User: The target is a carboxypeptidase regulatory-like domain-containing protein from Xanthomonadales.

Target sequence: MLHRRRLATLLLCSVLGAGSAHAQSSTLIGTTSDASTHEPLAGVRMTARGANGGTPTTVATDSSGNYRLTDLAPGTYTLQWDKPGYFTFVRADVQVRPNRTLRVNTELLPMAQSD

Starting minibinder: SIEEKAKKIAKKIAEKHLKANGFSENDKELDLEVEGVKLEKIGEKYLANVVFSFEKDGKEKYILVQFLVDKKGNYKILKMILGKRKETLEEYLQ

The predicted pose of the binder on its target:
């Protein structure tokens, strides 16, 4: 009788579902205020541009000067604040980490006092 | 010269903005170092891009001031860009 060595073959059947896209659950919040009066600024347009491309997301501050962006993809962002009568401010190299809330508060310089 | 005037204007603007945004709380005199200047003549005015470096909490940071300026020193600020990396602002100096 032939002595045969038996190899136990472990068939690892890993059924990974189709690669799951990471949920865009990161959040960016903050306030925007007048740099001279420290009063909250409503209607400030905040634009978030991801380094990975795609359509920029734009929101406006509310009557309390608050803004909120939800469902952001993680990555590096450039943030821009615009309001008539104020100088445009930009924050580059802003890191948005997965599943985190990042707060960025900003004061805008009014044009009338730039002198 | 117009370049020296632009540097002086940009420095004052950057200092005011950085102070307003909390970058000078432990620094009574922000030590802004000029990293680059670009002037582009547009009609009777110049488009100026001035980049400074400064230190905050032991980390080097960079600010661009972009503005229009004439030979008399009248200016209009267009934007300010605060970044963590010089490379992010280098496109404004080319």
């Amino acid at each position: 009788m032939l002595h045969r060595r038996r190899l136990a073959t472990l068939l690892l059947c890993s059924v990974l579902g189709a690669g799951s896209a990471h949920a865009q659950s990161s959040t960016l919040i903050g306030t925007t205020s007048d740099a001279s009066t420290h009063e909250p600024l409503a209607g400030v347009r905040m634009t978030a541009r991801g380094a990975n491309g795609g359509t920029p997301t734009t929101v406006a501050t509310d009557s309390s000067g608050n803004y909120r962006l939800t469902d952001l993809a993680p990555g590096t962002y450039t943030l821009q604040w615009d309001k008539p009568g104020y100088f445009t401010f930009v924050r580059a190299d802003v890191q948005v980490r997965p599943n985190r809330t990042l707060r960025v508060n900003t004061e805008l310089l009014p044009m009338a006092q730039s002198d | 010269s117009i370049e020296e005037k632009a540097k002086k204007i940009a420095k004052k603007i950057a200092e005011k903005h950085l102070k307003a945004n909390g970058f000078s709380e432990n620094d009574k005199e922000l030590d802004l170092e000029v990293e680059g200047v670009k002037l582009e003549k547009i009609g009777e005015k110049y488009l100026a891009n001035v980049v400074f470096s400064f230190e905050k909490d032991g980390k080097e940071k960079y600010i661009l001031v972009q503005f229009l300026v004439d030979k008399k020193g009248n200016y209009k600020i267009l934007k300010m860009i605060l970044g963590k990396r010089k490379e992010t602002l280098e496109e404004y100096l080319q």

Advisor: The structures and binding effects discussed here are a model's predictions, plausible estimates rather than measurements.

User: In round 1, how do the binder mutations H17F, K76L, L78N and G83T alter recognition of the target?

Advisor: Predicted recognition improves, so this becomes the baseline. On the binder's first helix, F17 lies against target F89 and L109 as histidine did, but is more hydrophobic. On its fourth strand, L76 and N78 only graze the target, while T83 adds a side chain that meets target A92 and hydrogen-bonds to D93. Binder R85 gains a salt bridge to that aspartate, although the backbone of binder K84 and R85 stops hydrogen-bonding to it. No single mutation can take the credit.

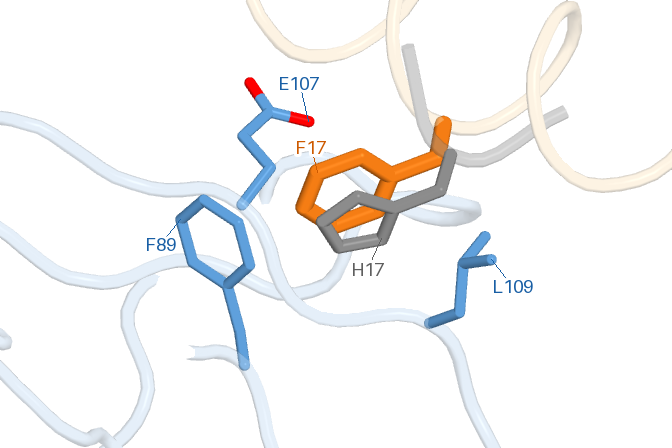
H17F beside target F89, E107 and L109, with the old side chain gray, the new one orange and target residues blue. Only one of the repeated predictions is pictured each time, with dashes for its possible hydrogen bonds; the text follows the consensus of the predictions, so the two can differ.

User: Do L76F and L82K make the binder stick better?

Advisor: No, predicted binding is worse, and the baseline stays. F76 reaches target M111, whereas leucine only brushed F87. K82 keeps leucine's backbone hydrogen bonds to target V90 and A92 and its contact with F89. Placing a charge beside that aromatic ring may be the cost.

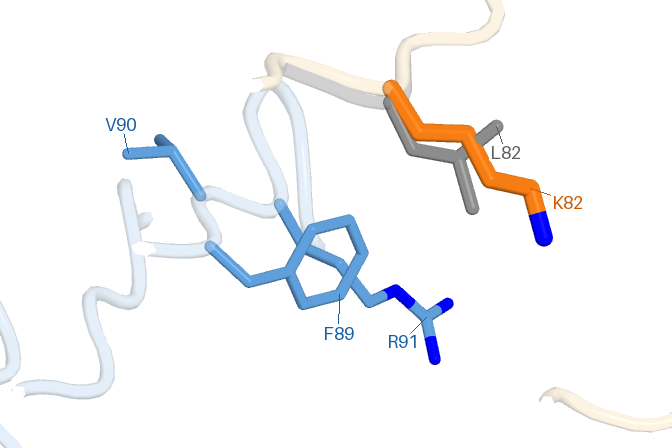
L82K with target F89, V90 and R91.

User: Is the binder improved by I77V and I81W?

Advisor: It appears not; predicted binding worsens greatly. In the baseline, binder I77 rests on target F87 and I81 on V90. The variant cannot be placed reliably, so its contacts are unknown. Valine may cover too little of F87, or tryptophan may be too bulky where the two proteins' strands pair.

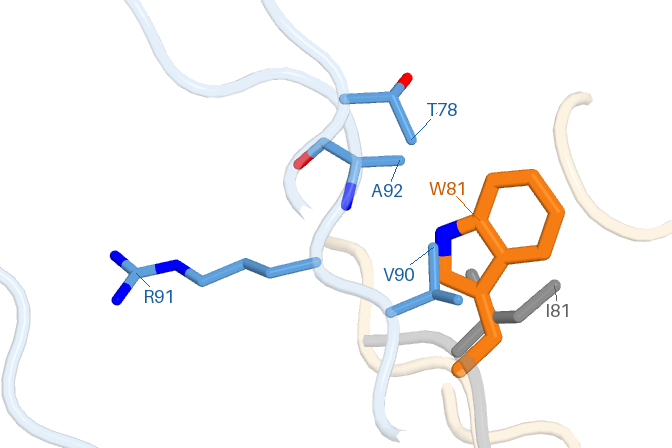
I81W near target T78, V90, R91 and A92.

User: Evaluate N21Y with K84R: better binder, worse binder, or equivalent?

Advisor: A far worse binder, by prediction. Binder N21, on the first helix, touches target E107 and hydrogen-bonds to its backbone, while loop residue K84 lies against target D93. No dependable complex emerges for the variant. Arginine keeps the charge, so I suspect the swap of a small amide for a large ring more.

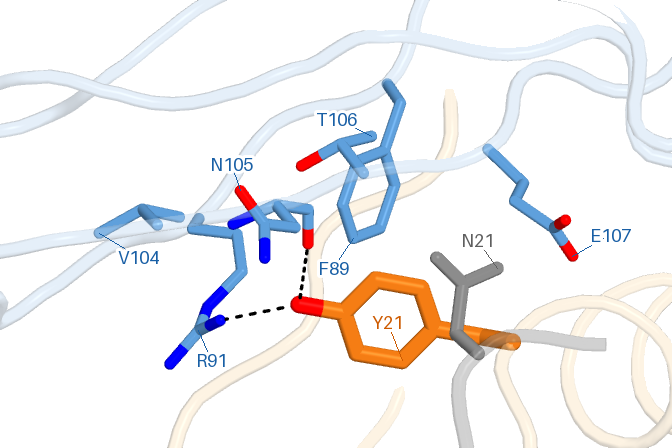
N21Y among target F89, R91 and V104 through E107.

User: Tag the N21Q, K84E variant as better, worse or a tie.

Advisor: Worse, by a large predicted margin. Q21 still hydrogen-bonds to the backbone of target E107 and adds a bond to T106, but loses asparagine's close fit against E107. Binder E84 gives up lysine's contact with target D93, plausibly because like charges repel. The added hydrogen bond evidently does not compensate.

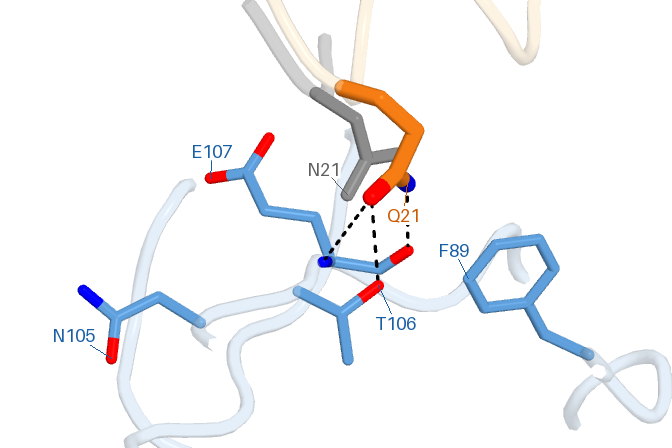
N21Q with target F89, N105, T106 and E107.

User: Rate K16L, I77Q, K79V and M80H together: do they help, hurt, or make no difference?

Advisor: They hurt predicted binding badly, leaving the binding mode uncertain. In the baseline, binder K16 and M80 touch target L109, I77 meets F87, and K79 meets target T88. M80 also pairs through its backbone with target T88 and V90. More polar side chains at binder positions 77 and 80 may suit this hydrophobic surface poorly.

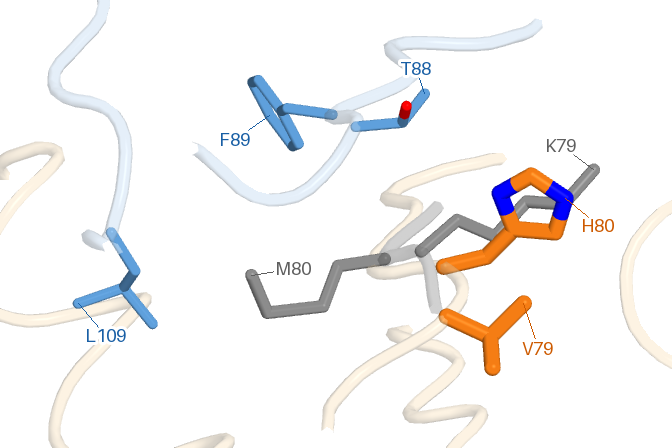
M80H and K79V near target T88, F89 and L109, with the variant laid onto the earlier design's pose.

User: How do F17V and I81V alter recognition in round 7?

Advisor: Recognition is predicted to improve, and both mutations enter the baseline. Binder V17 keeps the contact with target F89 but no longer reaches L109, and V81 sits on target V90 as isoleucine did. The contacts do not explain the gain, though smaller hydrophobic side chains might let the surfaces settle together more easily.

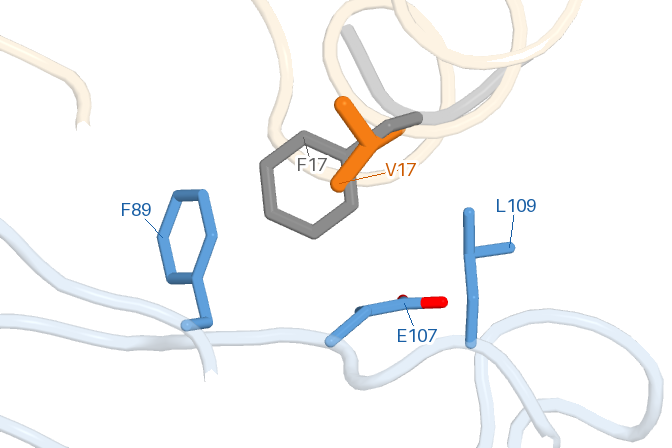
F17V beside target F89, E107 and L109.

User: Would V17Y, V50F, K84T and T88H make it stick better?

Advisor: No, predicted binding falls sharply, and the model finds no convincing arrangement. In the baseline, binder V17 touches target F89, while K84 and the binder's own T88, on its second helix, engage target D93. Binder V50, on the second strand, has no lasting target contact, so a ring there might instead disturb the fold. These possible causes cannot be separated.

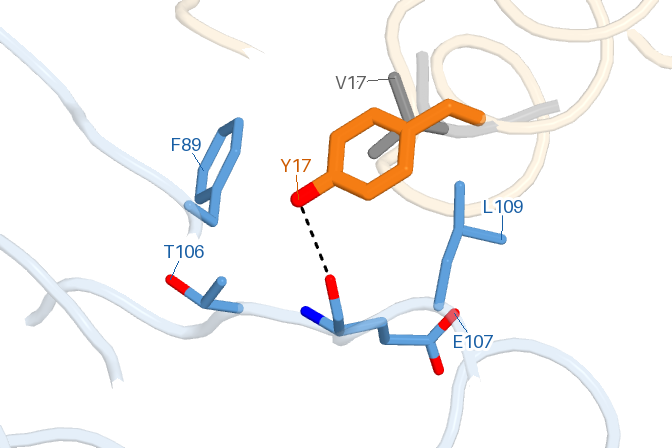
V17Y with target F89, T106, E107 and L109.

User: Is the binder improved by N21I and F23D?

Advisor: Apparently not; the prediction is much worse. I21 touches target F89, but its hydrocarbon side chain cannot replace asparagine's hydrogen bond to the E107 backbone. In the following loop, D23 loses phenylalanine's faint contact with target R91. Binder A20 now meets target E107, while K79 leaves target T88. The missing hydrogen bond is a plausible contributor.

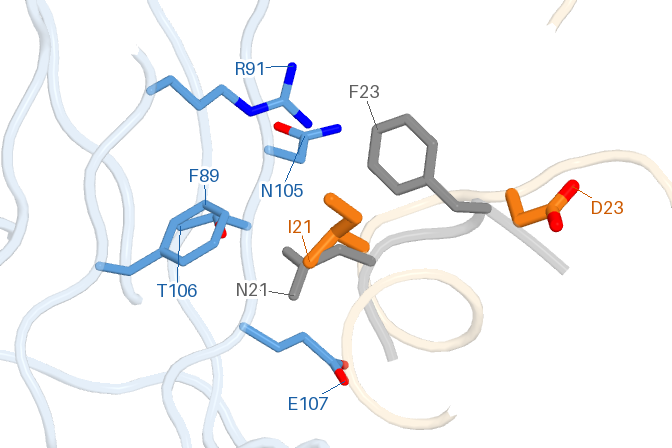
N21I and F23D near target F89, R91, T106 and E107.

User: Evaluate V17Y, N74W, Y75V and M80V: better, worse, or equivalent?

Advisor: Far worse in predicted binding. Y17 adds target L109 to valine's contact with F89. However, the fourth strand's W74 and V75 lose touch with the target's tail, where asparagine met S114 and tyrosine skimmed A112 through S114. Binder V80 preserves the backbone pairing but contacts target F89 in place of F87. The losses along this strand may outweigh any gain on the helix.

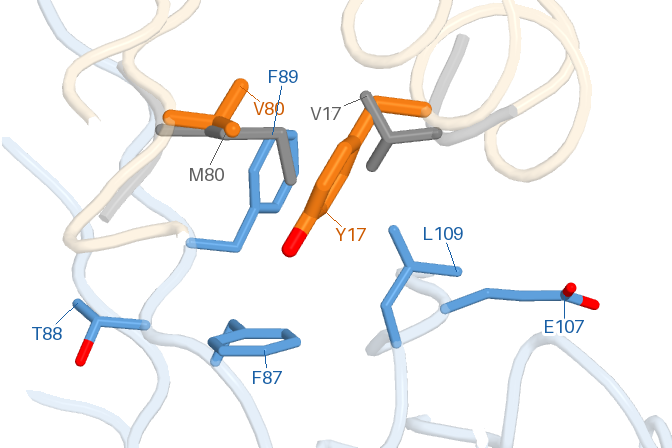
M80V and V17Y with target F87, T88, F89 and L109.

User: Which tag fits A20E, N21F, K79Q and V81S: better, worse or tie?

Advisor: Worse, with a steep predicted drop and no trustworthy placement. In the baseline, binder A20 touches target A35, N21 bonds to E107, K79 meets target T88, and V81 meets V90. Phenylalanine cannot make the side-chain hydrogen bond, serine offers V90 little hydrophobic surface, and glutamate brings charge near target E107. Any of these could matter.

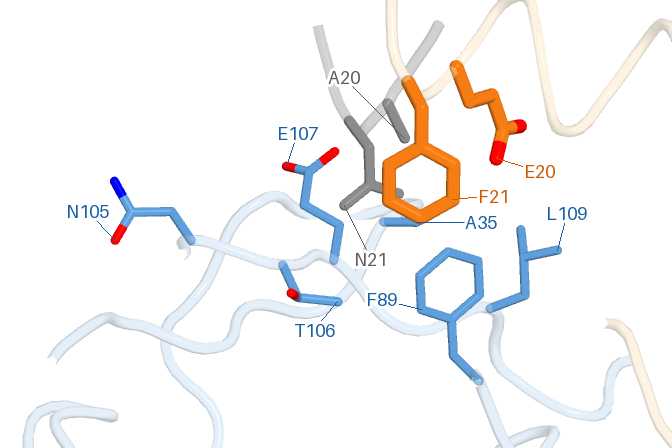
N21F and A20E near target A35, F89, E107 and L109.

User: Rate T83N with R85K: helps, hurts, or neutral?

Advisor: The pair is predicted to hurt greatly. Binder T83 touches target A92 and hydrogen-bonds to D93, with which R85 forms a salt bridge. The variant's position is too uncertain to read new contacts. Although polarity and charge are conserved, this site may depend on threonine's compact shape or arginine's broad, multiply bonding tip.

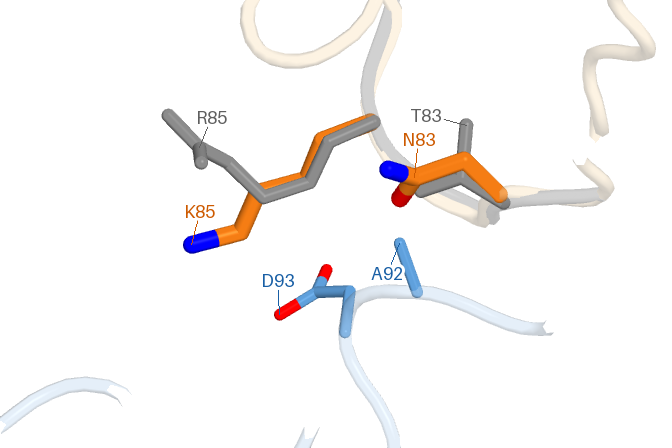
T83N and R85K beside target A92 and D93.

User: In round 13, how is recognition altered by V17Y, F23Y, I77W and K84E?

Advisor: Predicted recognition worsens. Y17 still touches target F89, but Y23 loses a faint contact with R91, W77 loses isoleucine's hold on F87, and E84 leaves D93. Binder T88 does move into closer contact with target D93. The bigger ring at binder position 77 buys no extra contact, and glutamate again seems a poor neighbour for the aspartate.

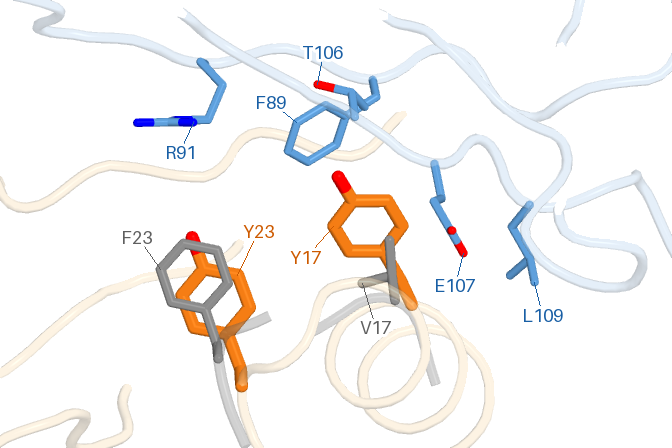
V17Y and F23Y with target F89, R91, E107 and L109.

User: Does the binder stick better with N21D, I77F, V81M and R85K?

Advisor: No, it is expected to bind much less well. D21 keeps a hydrogen bond to the target E107 backbone, but fits less closely and brings a like charge near that glutamate. F77 retains target F87, M81 reaches A92 as well as V90, and binder A20 gains E107. K85 touches target D93 without arginine's salt bridge. The less favorable electrostatics may outweigh the added contacts.

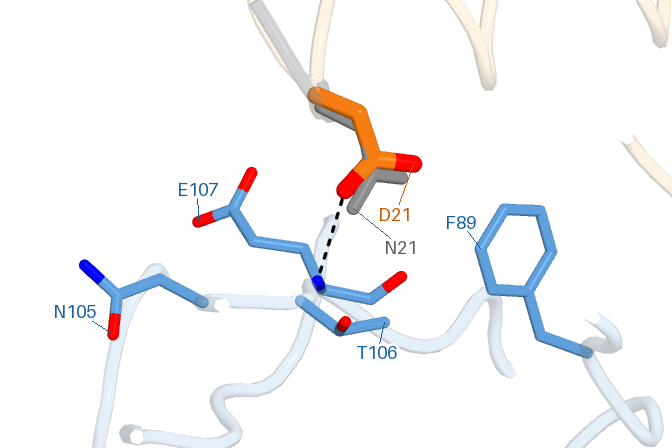
N21D among target F89, N105, T106 and E107.

User: Is it improved by A20Q and M80Q?

Advisor: It appears not; computed binding is far worse. Q20 touches target A35 just as alanine did. Q80 maintains the backbone bonds to target T88 and V90 but loses methionine's contact with F87. This suggests that backbone pairing alone is insufficient and a hydrophobic side chain matters here, though Q20 could contribute.

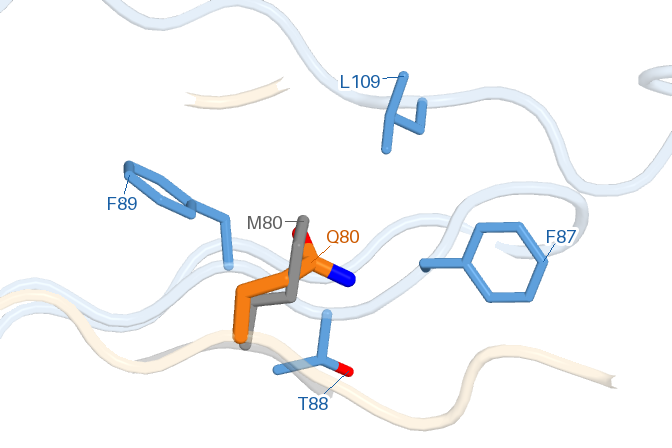
M80Q with target F87, T88, F89 and L109.

User: Evaluate E60T with M80L: better binder, worse binder, or equivalent?

Advisor: About equivalent in the prediction, so the baseline is kept. Binder position 60, on the third strand, has no persistent target contact either way. L80 keeps the backbone pairing and exchanges target F87 for F89. Leucine seems an adequate substitute for methionine. Valine made the same exchange in a much poorer variant, so its shape or its companion mutations presumably mattered.

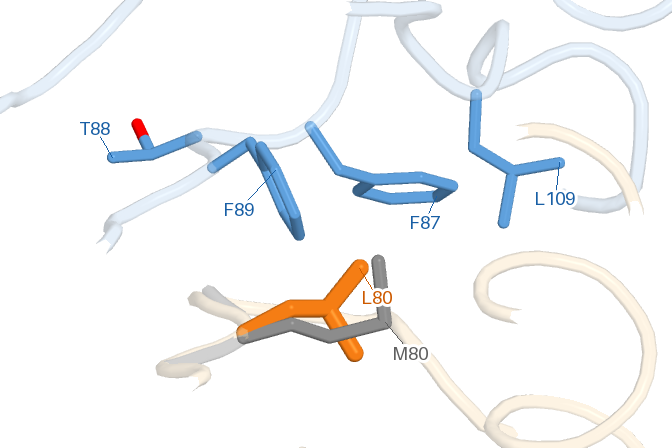
M80L beside target F87, T88, F89 and L109.

User: Tag the F23W, V81Y variant: better, worse or tie?

Advisor: Worse, and the predicted loss is large. W23 loses phenylalanine's slight contact with target R91. Y81 still lies on target V90, but binder T83 comes away from A92. The large ring may disturb the neighbouring stretch of strand, which would fit the poor result with tryptophan at binder position 81, though neither appears alone.

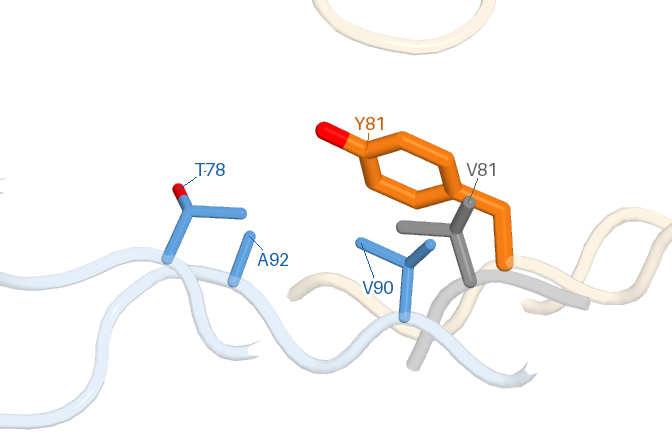
V81Y near target T78, V90 and A92.

User: Rate K84R and R85H: do they help, hurt, or leave things unchanged?

Advisor: They hurt predicted binding. R84 only skims target D93 and Q95, where lysine sat firmly against D93. H85 still touches that aspartate, but histidine is shorter and mostly uncharged, and the salt bridge disappears. A new contact between binder Y75 and target D115 apparently cannot make up for it.

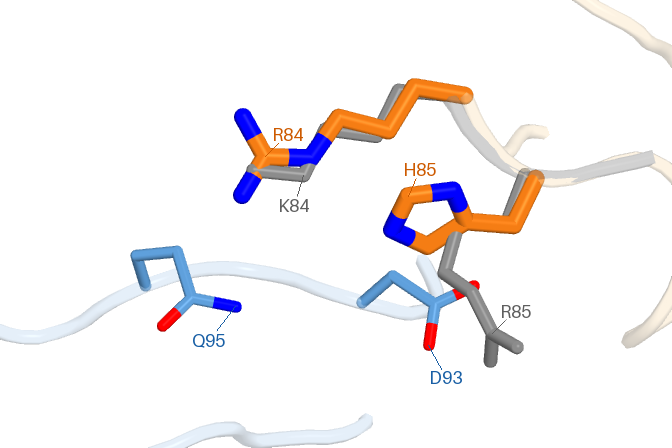
K84R and R85H with target D93 and Q95.

User: How do I13P and L76F alter recognition?

Advisor: Predicted recognition improves, making this the baseline. F76 rests against target M111, which leucine only brushed, and aromatic rings pair well with methionine. Binder T88 also draws closer to target D93. P13 grazes target L109 as isoleucine did, so its contacts reveal no benefit, and proline usually strains a helix. F76 is the likelier contributor, which would point to L82K for the loss in round 2, but neither is isolated.

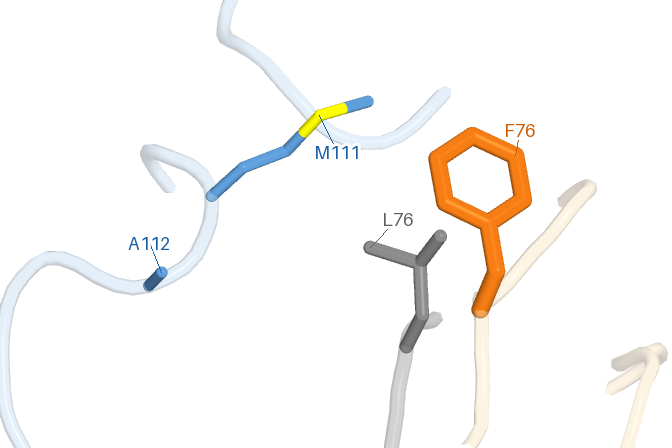
L76F beside target M111 and A112.

User: Which design is best overall, and what does this target want from a binder?

Advisor: The round 19 design is best, with a confidently modelled interface and far better predicted binding than the start. It carries I13P, H17V, K76F, L78N, I81V and G83T.

Final sequence: SIEEKAKKIAKKPAEKVLKANGFSENDKELDLEVEGVKLEKIGEKYLANVVFSFEKDGKEKYILVQFLVDKKGNYFINKMVLTKRKETLEEYLQ

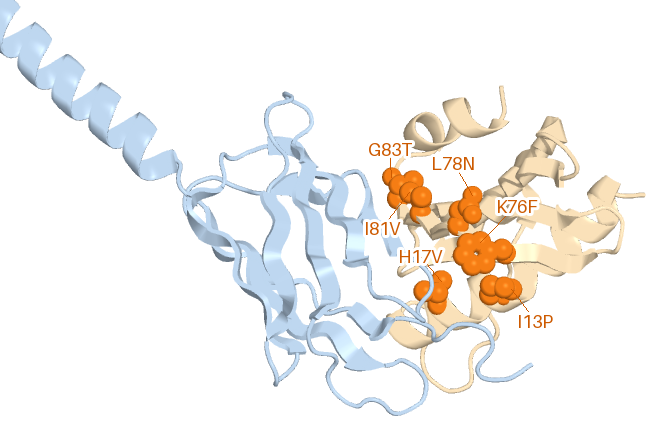
The final complex, with the target pale blue, the binder pale orange and side chains that differ from the start shown as orange spheres.

The predictions favor a binder strand whose backbone, at positions 80 and 82, pairs with target T88, V90 and A92. Hydrophobic side chains flank that pairing: binder F76 on target M111, I77 on F87, methionine or leucine at 80 near F87 and F89, a compact valine at 81 on V90, and L82 on F89. From the binder's helix, V17 covers target F89 and K16 meets L109.

They also favor keeping the polar anchors. Binder N21 hydrogen-bonds to the target E107 backbone, and every variant replacing it fares far worse. Target D93 is best served by hydroxyls from binder T83 and T88, with positive charge from K84 and R85.

The changes to avoid, on these predictions, are polar residues at binder positions 77 and 80 through 82, tyrosine at 17, large rings at 77 or 81, acids at 21 or 84, and replacing R85. Because the mutations come in groups, each of these preferences remains an inference.